# Mutating a nanobody against a Photorhabdus haemolysin-type protein

The target was a haemolysin-type calcium binding-related domain-containing protein from Photorhabdus, possibly a single domain of it.

Target sequence: MAKLSVINNIINETEDSIHIVQGEENDKLHTLKRNSELKVSVRIPWIGNQDEGHKAIRITISSYDNTIWLFQDYHRPANQDQIKYYEGEEFNYQNAINVPGRSKGGGDKTLYFKEEKGKTVFRFL

Starting nanobody: QVQLVESGGGLVQAGGSLRLSCAASGFTSDNYQAYWYRQAPGKEREWVAAIVVKTGQTEYADSVKGRFTISRDNAKNTVYLQMNSLKPEDTAVYYCYVWYGRQYWGQGTQVTVSA

Modelled complex:
Amino acid sequence: MAKLSVINNIINETEDSIHIVQGEENDKLHTLKRNSELKVSVRIPWIGNQDEGHKAIRITISSYDNTIWLFQDYHRPANQDQIKYYEGEEFNYQNAINVPGRSKGGGDKTLYFKEEKGKTVFRFL
Amino acid sequence: QVQLVESGGGLVQAGGSLRLSCAASGFTSDNYQAYWYRQAPGKEREWVAAIVVKTGQTEYADSVKGRFTISRDNAKNTVYLQMNSLKPEDTAVYYCYVWYGRQYWGQGTQVTVSA
């Protein structure tokens, strides 16, 4: 059974604005301005197949052209309760990869955005 | 099939007002999010305002809060940006961005604010 994962803090150390939409929560929107921090309580949705993409957290970074789709993969047996993302115009379950950093499912998470070589990147602390 | 058409840009003196429109076609749902972004020459694109059309939740960048208002007219499937108390630093190309199952960007409309 997948563990409950909650983003309880978001740190934006970039010049981008960051938008986070909770697909499972009636598209509730959180916005971080440049160089800011926000305390939140964002449950990371469990997704196990392509048809569940509407549940994903959708992240928009103001300098990006594509959407980042964030979710916790719970499908057995190959997915070991990992938090994953896909960057693209449409959700893609099969090609999603682990979020860098502490992406194993369960517990409170801090989502961290920083600039690296002129591009905004993100990871779990 | 989804198309976004921005309009309402132009030249205006500082302290003036403009209203931008983003008319969406190819869908008839209020279950989407709409955003205004802007990009000045030589600068990165920046977010201005957002609305969750279904719920009416709005958010604004600090630089425009109190001066700009995002709104919607669901009968016309159109999102607006009312821009008041315009400043020269508001000069930019303004883009409508809609999320409806996937992302859609408009072509942009130029806003120029003269001193």

Residues are numbered sequentially along each chain, without an antibody numbering scheme. Every structure and binding effect described here came from computation, and none was measured.

The site spanned several target strands and their loops. The nanobody's CDR1 and CDR2 faced target H19, D27, L29, T31 and R58, while CDR3 reached target T67, W69 and the acidic pair E89 and E90. The framework also took part, meeting the target loop from S62 to D65. Each candidate was made from the best design so far, called the parent, and compared with it.

## Candidate 1: Q57->D

Q57, in CDR2, lay against target L29 and hydrogen-bonded to its backbone. On this prediction, Q57->D would make binding much weaker.

The candidate could not be placed reliably on the target and was dropped. Aspartate is shorter than glutamine and has no side-chain hydrogen-bond donor, so it may have failed to reach or pair with that backbone.

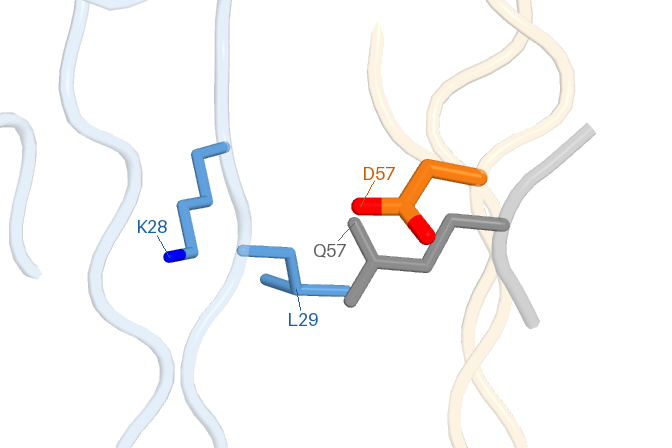
Q57->D beside target K28 and L29, with the old side chain gray, the new one orange and target residues blue. Dashes in these pictures mark polar contacts in a single prediction; the discussion ignores those that don't recur across predictions.

## Candidate 2: Q57->K and E59->Q

Q57 was changed together with its CDR2 neighbor E59, which touched target L29 and hydrogen-bonded to the side chain and backbone of target T31. For this pair, the model expected binding to fall sharply.

No trustworthy complex emerged, and the parent stayed. Neither mutation can be blamed alone, though both candidates that put a charge at 57 were consistent with a preference for the neutral amide.

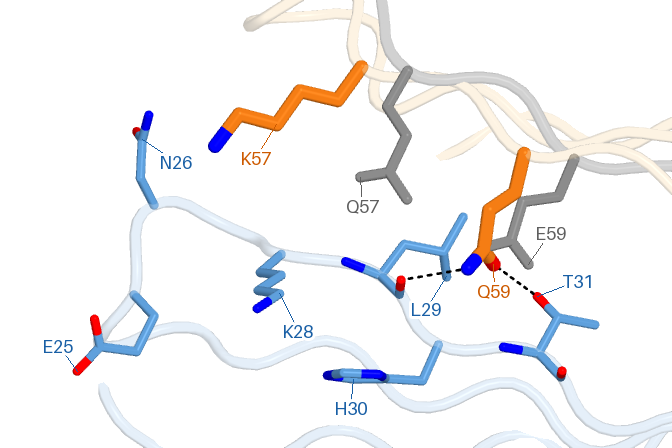
Q57->K and E59->Q near target K28, L29, H30 and T31.

## Candidate 3: Y35->N

Y35, in CDR1, rested its ring against target H19. Set against the parent, Y35->N was predicted to perform far worse.

Its position on the target was uncertain. A small amide offers little of tyrosine's flat surface, so lost packing against the histidine was a plausible cause.

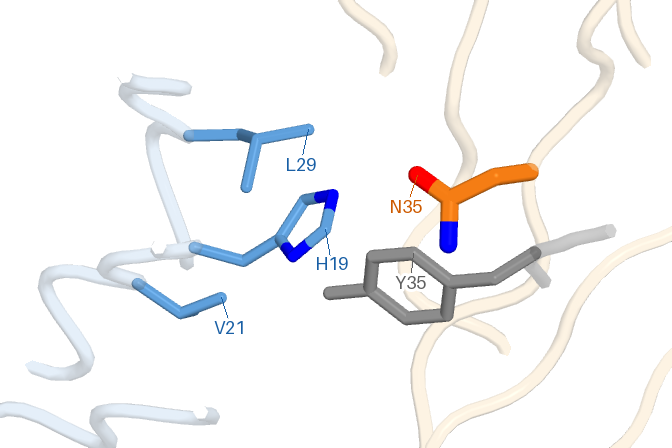
Y35->N with target H19, V21 and L29.

## Candidate 4: V52->Y

V52, in CDR2, nestled against target D27 and L29. By this prediction, V52->Y would weaken binding greatly.

The model found no convincing arrangement for the complex. Valine is compact, and a tyrosine ring probably needed more room than this stretch of target strand allowed.

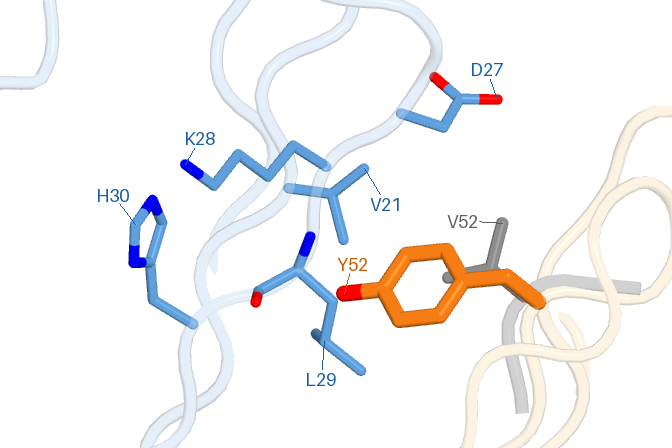
V52->Y, with the variant laid onto the parent's pose, near target V21, D27 and L29.

## Candidate 5: Y35->Q

This mutation replaced the tyrosine touching target H19 with an amide longer than asparagine. For Y35->Q, the model expected a steep drop in binding.

Again the placement was unreliable, and the starting design remained the parent. Extra length did not help, which suggested that the position needed the ring's shape or bulk.

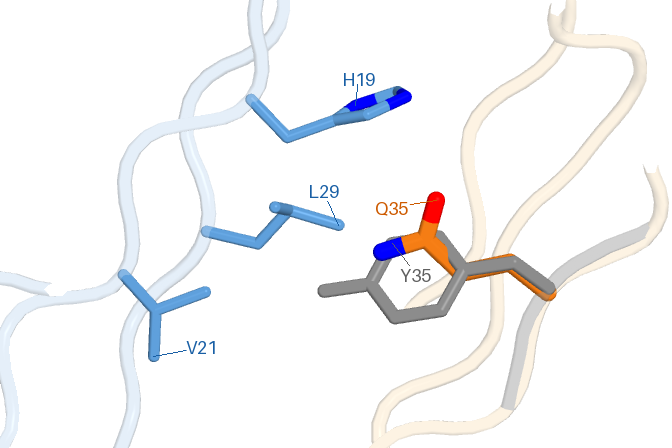
Y35->Q, with the variant laid onto the parent's pose, beside target H19, V21 and L29.

## Candidate 6: Y32->W

Y32, in CDR1, had no consistent contact with the target. Compared with the parent, Y32->W was predicted to perform far better, and it was carried forward.

W32 made no lasting contact either, so direct contacts did not explain the gain. Elsewhere, nanobody Y97 gained a hydrogen bond to target T67, Q103 gained one to target N66, and R102 settled against target E89. Nanobody Y37 lost its hydrogen bond to target H19, and E59 loosened from target L29 and the T31 backbone. The larger ring may have acted indirectly by reshaping the nanobody's loops.

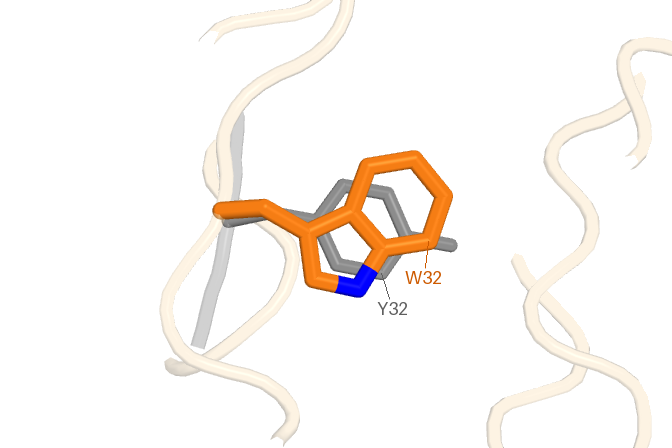
Y32->W, with no target residue close enough to be drawn.

## Candidate 7: Y97->Q

Y97, at the base of CDR3, leaned on target T60 and hydrogen-bonded to target T67. On this prediction, Y97->Q would make binding much weaker.

Q97 had no stable hold on the target. Nanobody Q103 also lost its hydrogen bonds to target N66 and the T67 backbone, along with its packing against target E89. Although E59 regained target L29, the tyrosine seemed to have been supporting a wider CDR3 network. The parent stayed.

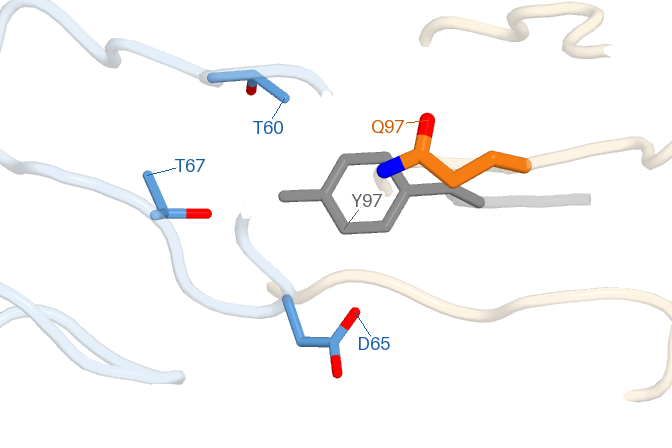
Y97->Q with target T60, D65 and T67.

## Candidate 8: G101->R and R102->E

In CDR3, G101 only grazed target W69, while R102 lay against target E89 and E90 and formed salt bridges with them. For these mutations together, the model expected binding to fall heavily.

No dependable complex was obtained. Placing a glutamate beside the acidic pair would likely turn attraction into repulsion, but the bulky arginine at 101 could also have contributed.

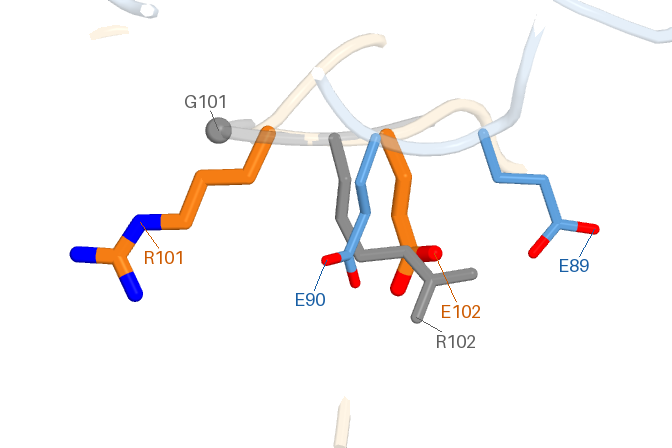
G101->R and R102->E near target E89 and E90.

## Candidate 9: W99->F

W99, in CDR3, pressed against target R58 and W69. W99->F was predicted to outperform the parent, and it joined Y32->W in the new one.

F99 touched the same target residues, so the contacts alone did not account for the improvement. Perhaps the smaller ring fitted the space with less crowding.

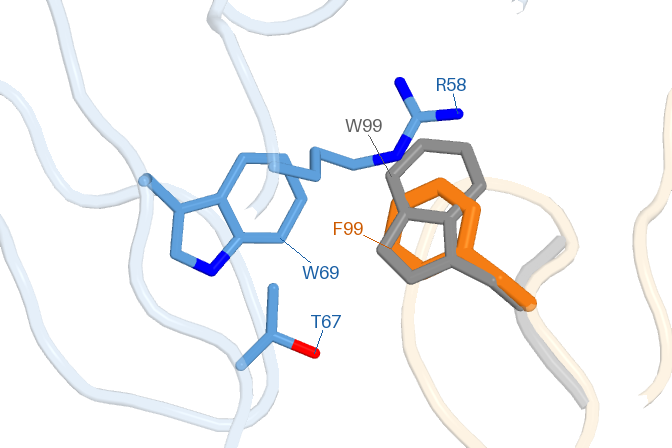
W99->F with target R58, T67 and W69.

## Candidate 10: Y97->Q in the F99 parent

In this parent, nanobody Y97 hydrogen-bonded to target T67. According to the prediction, Y97->Q would make binding weaker.

Q97 again fell out of contact. Nanobody Q103 let go of target N66 and the T67 backbone, while E59 regained target L29. The penalty was smaller than before, but the repeated pattern strengthened the inference that Y97 helped seat CDR3, and the tyrosine was kept.

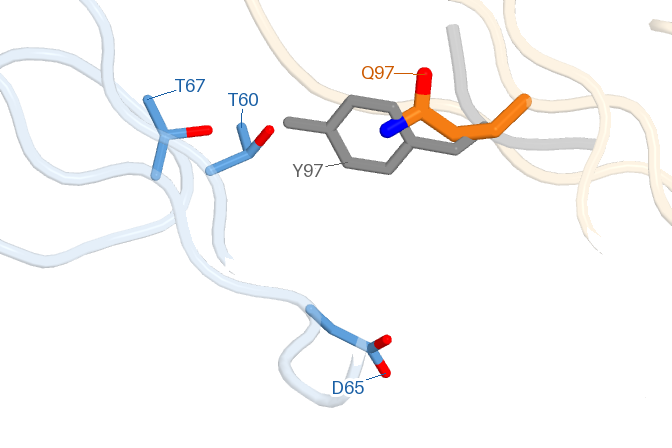
Y97->Q in the F99 parent, with target T60, D65 and T67.

## Candidate 11: Q33->E

Q33, in CDR1, touched target D27 and hydrogen-bonded to both it and target R58. For Q33->E, the model expected binding to hold about steady.

E33 formed a salt bridge with target R58 and met target V21, but it also brought a negative charge near target D27. Nanobody Y97 picked up target T60. Attraction and repulsion may have roughly cancelled, and the parent was retained.

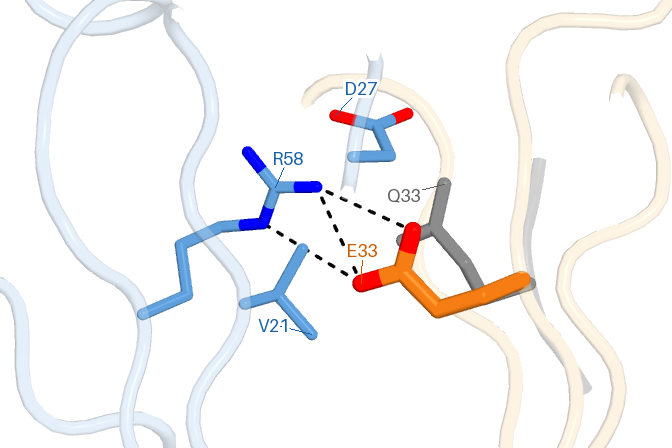
Q33->E among target V21, D27 and R58.

## Candidate 12: Q103->A

Q103, in CDR3, hydrogen-bonded to the target's D65 to T67 stretch and lay against target N66 and E89. Its backbone also paired with that of E89. Q103->A was predicted to underperform the parent.

A103 kept only the backbone pairing. Framework R45 gained a hydrogen bond to the target S63 backbone, which apparently did not compensate. Lost packing, lost hydrogen bonds or both could have explained the decline, and the mutation was dropped.

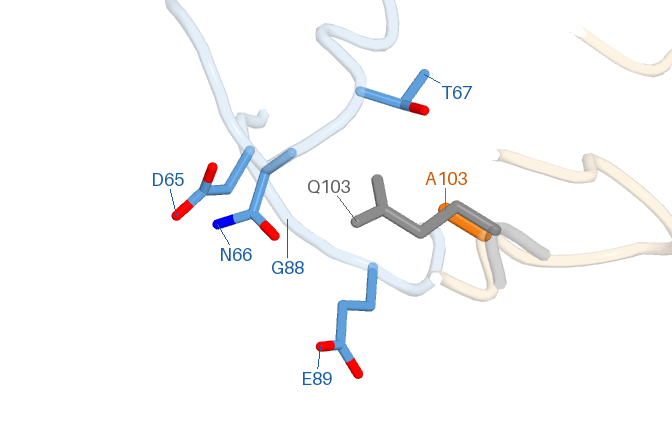
Q103->A with target D65, N66, T67 and E89.

## Candidate 13: G101->S and Q103->M

These mutations replaced the glycine that brushed target W69 and the glutamine that linked target D65, N66, T67 and E89. On this prediction, the pair would leave binding about the same.

S101 still only skimmed target W69. M103 lost the side-chain hydrogen bonds but kept both packing and backbone pairing with target E89, and nanobody Y97 gained target T60. Read alongside alanine, this hinted that a long side chain at 103 mattered more than its polarity, although S101 might have masked a cost. The parent stayed.

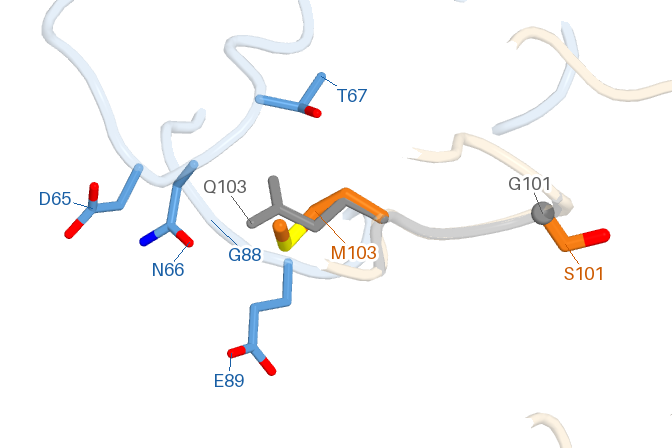
G101->S and Q103->M near target N66, T67 and E89.

## Candidate 14: F99->S and G101->L

Nanobody F99 sat against target R58 and W69, and G101 had only a glancing contact with target W69. For F99->S with G101->L, the model expected binding to rise, and both were carried forward.

S99 traded ring packing for a hydrogen bond to target T67. L101 reached the target helix at G53 and formed a backbone hydrogen bond with target F91. Nanobody Q33 shifted its packing from target D27 to V21, V52 met target D27, and K54 met target N26. R102 lost its packing and salt bridge with target E89.

Less bulk at 99 and more at 101 may have let CDR3 settle differently. That fitted the earlier predicted gain from shrinking W99, but neither mutation was tested alone.

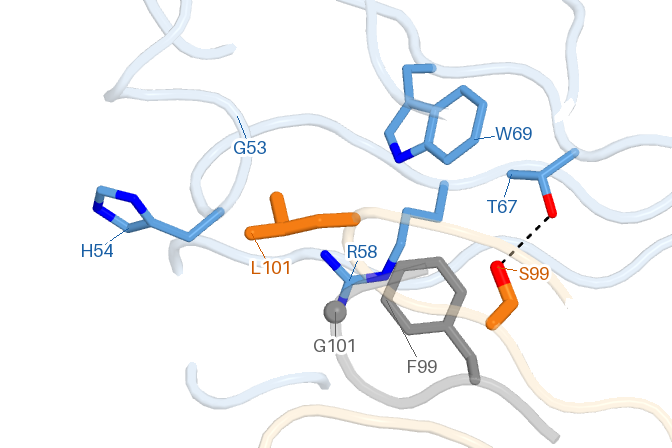
F99->S and G101->L with target G53, H54, R58, T67 and W69.

## Candidate 15: Q33->E in the S99 and L101 parent

Nanobody Q33 now touched target V21 and still hydrogen-bonded to target D27 and R58. Q33->E was predicted to roughly match the parent.

E33 stayed against target V21 and gained packing and a salt bridge with target R58, but gave up the bond to target D27. Nanobody N31, Y35 and K54 added contacts with target R58, T60 and N26, respectively. The exchange seemed to be an even one, and Q33 remained.

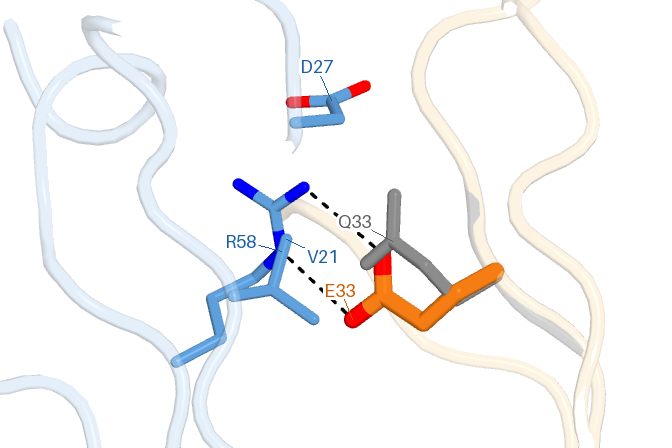
Q33->E in the S99 and L101 parent, with target V21, D27 and R58.

## Candidate 16: N31->F

N31, in CDR1, made only faint contact with target D27 and R58. On this prediction, N31->F would make binding weaker.

F31 found no regular partner on the target. Nanobody Q103 lost its packing against target T67, while K54 gained a hydrogen bond to target N26. These small shifts did not clearly explain the result, and the parent was kept.

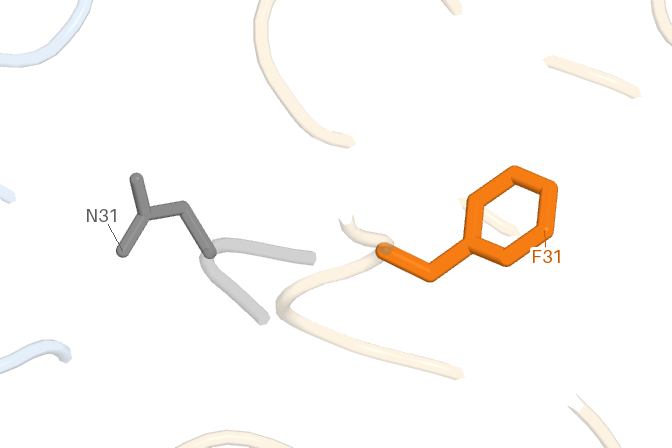
N31->F, with the old binder laid onto the new pose and no target residue close enough to be drawn.

## The final design

Candidate 14 was the best overall, carrying Y32->W, W99->S and G101->L relative to the start. It was predicted to bind far better than the starting nanobody, with a confidently modelled interface.

Final sequence: QVQLVESGGGLVQAGGSLRLSCAASGFTSDNWQAYWYRQAPGKEREWVAAIVVKTGQTEYADSVKGRFTISRDNAKNTVYLQMNSLKPEDTAVYYCYVSYLRQYWGQGTQVTVSA

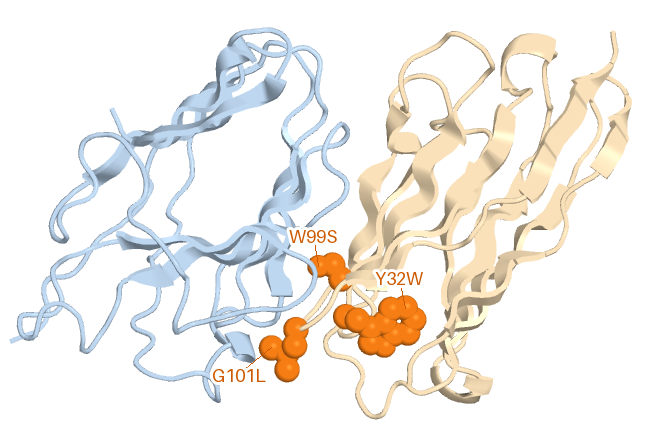
The whole final complex, with the target pale blue, the nanobody pale orange and side chains that differ from the start as orange spheres.

## What this target wants from a binder

Along the target's H19 to T31 region, the predictions favored tyrosine at nanobody position 35, a compact valine at 52 and a neutral glutamine at 57. Position 33 accepted glutamine or glutamate beside target R58. Tryptophan was favored at 32, apparently for an indirect reason.

In CDR3, they favored tyrosine at 97 against target T60 and T67, and less bulk than tryptophan at 99, with S99 and L101 the best combination tried. Position 102 seemed to suit a positive charge facing target E90, and 103 a long side chain against target E89. Nanobody Y100 touched target H54 and R58, and framework R45, W47 and W105 extended the interface, but none of these was mutated.

The predictions argued against amides at 35 or 97, tyrosine at 52, aspartate at 57, alanine at 103 and phenylalanine at 31. They also disfavored Q57->K with E59->Q, and G101->R with R102->E, each judged only as a pair.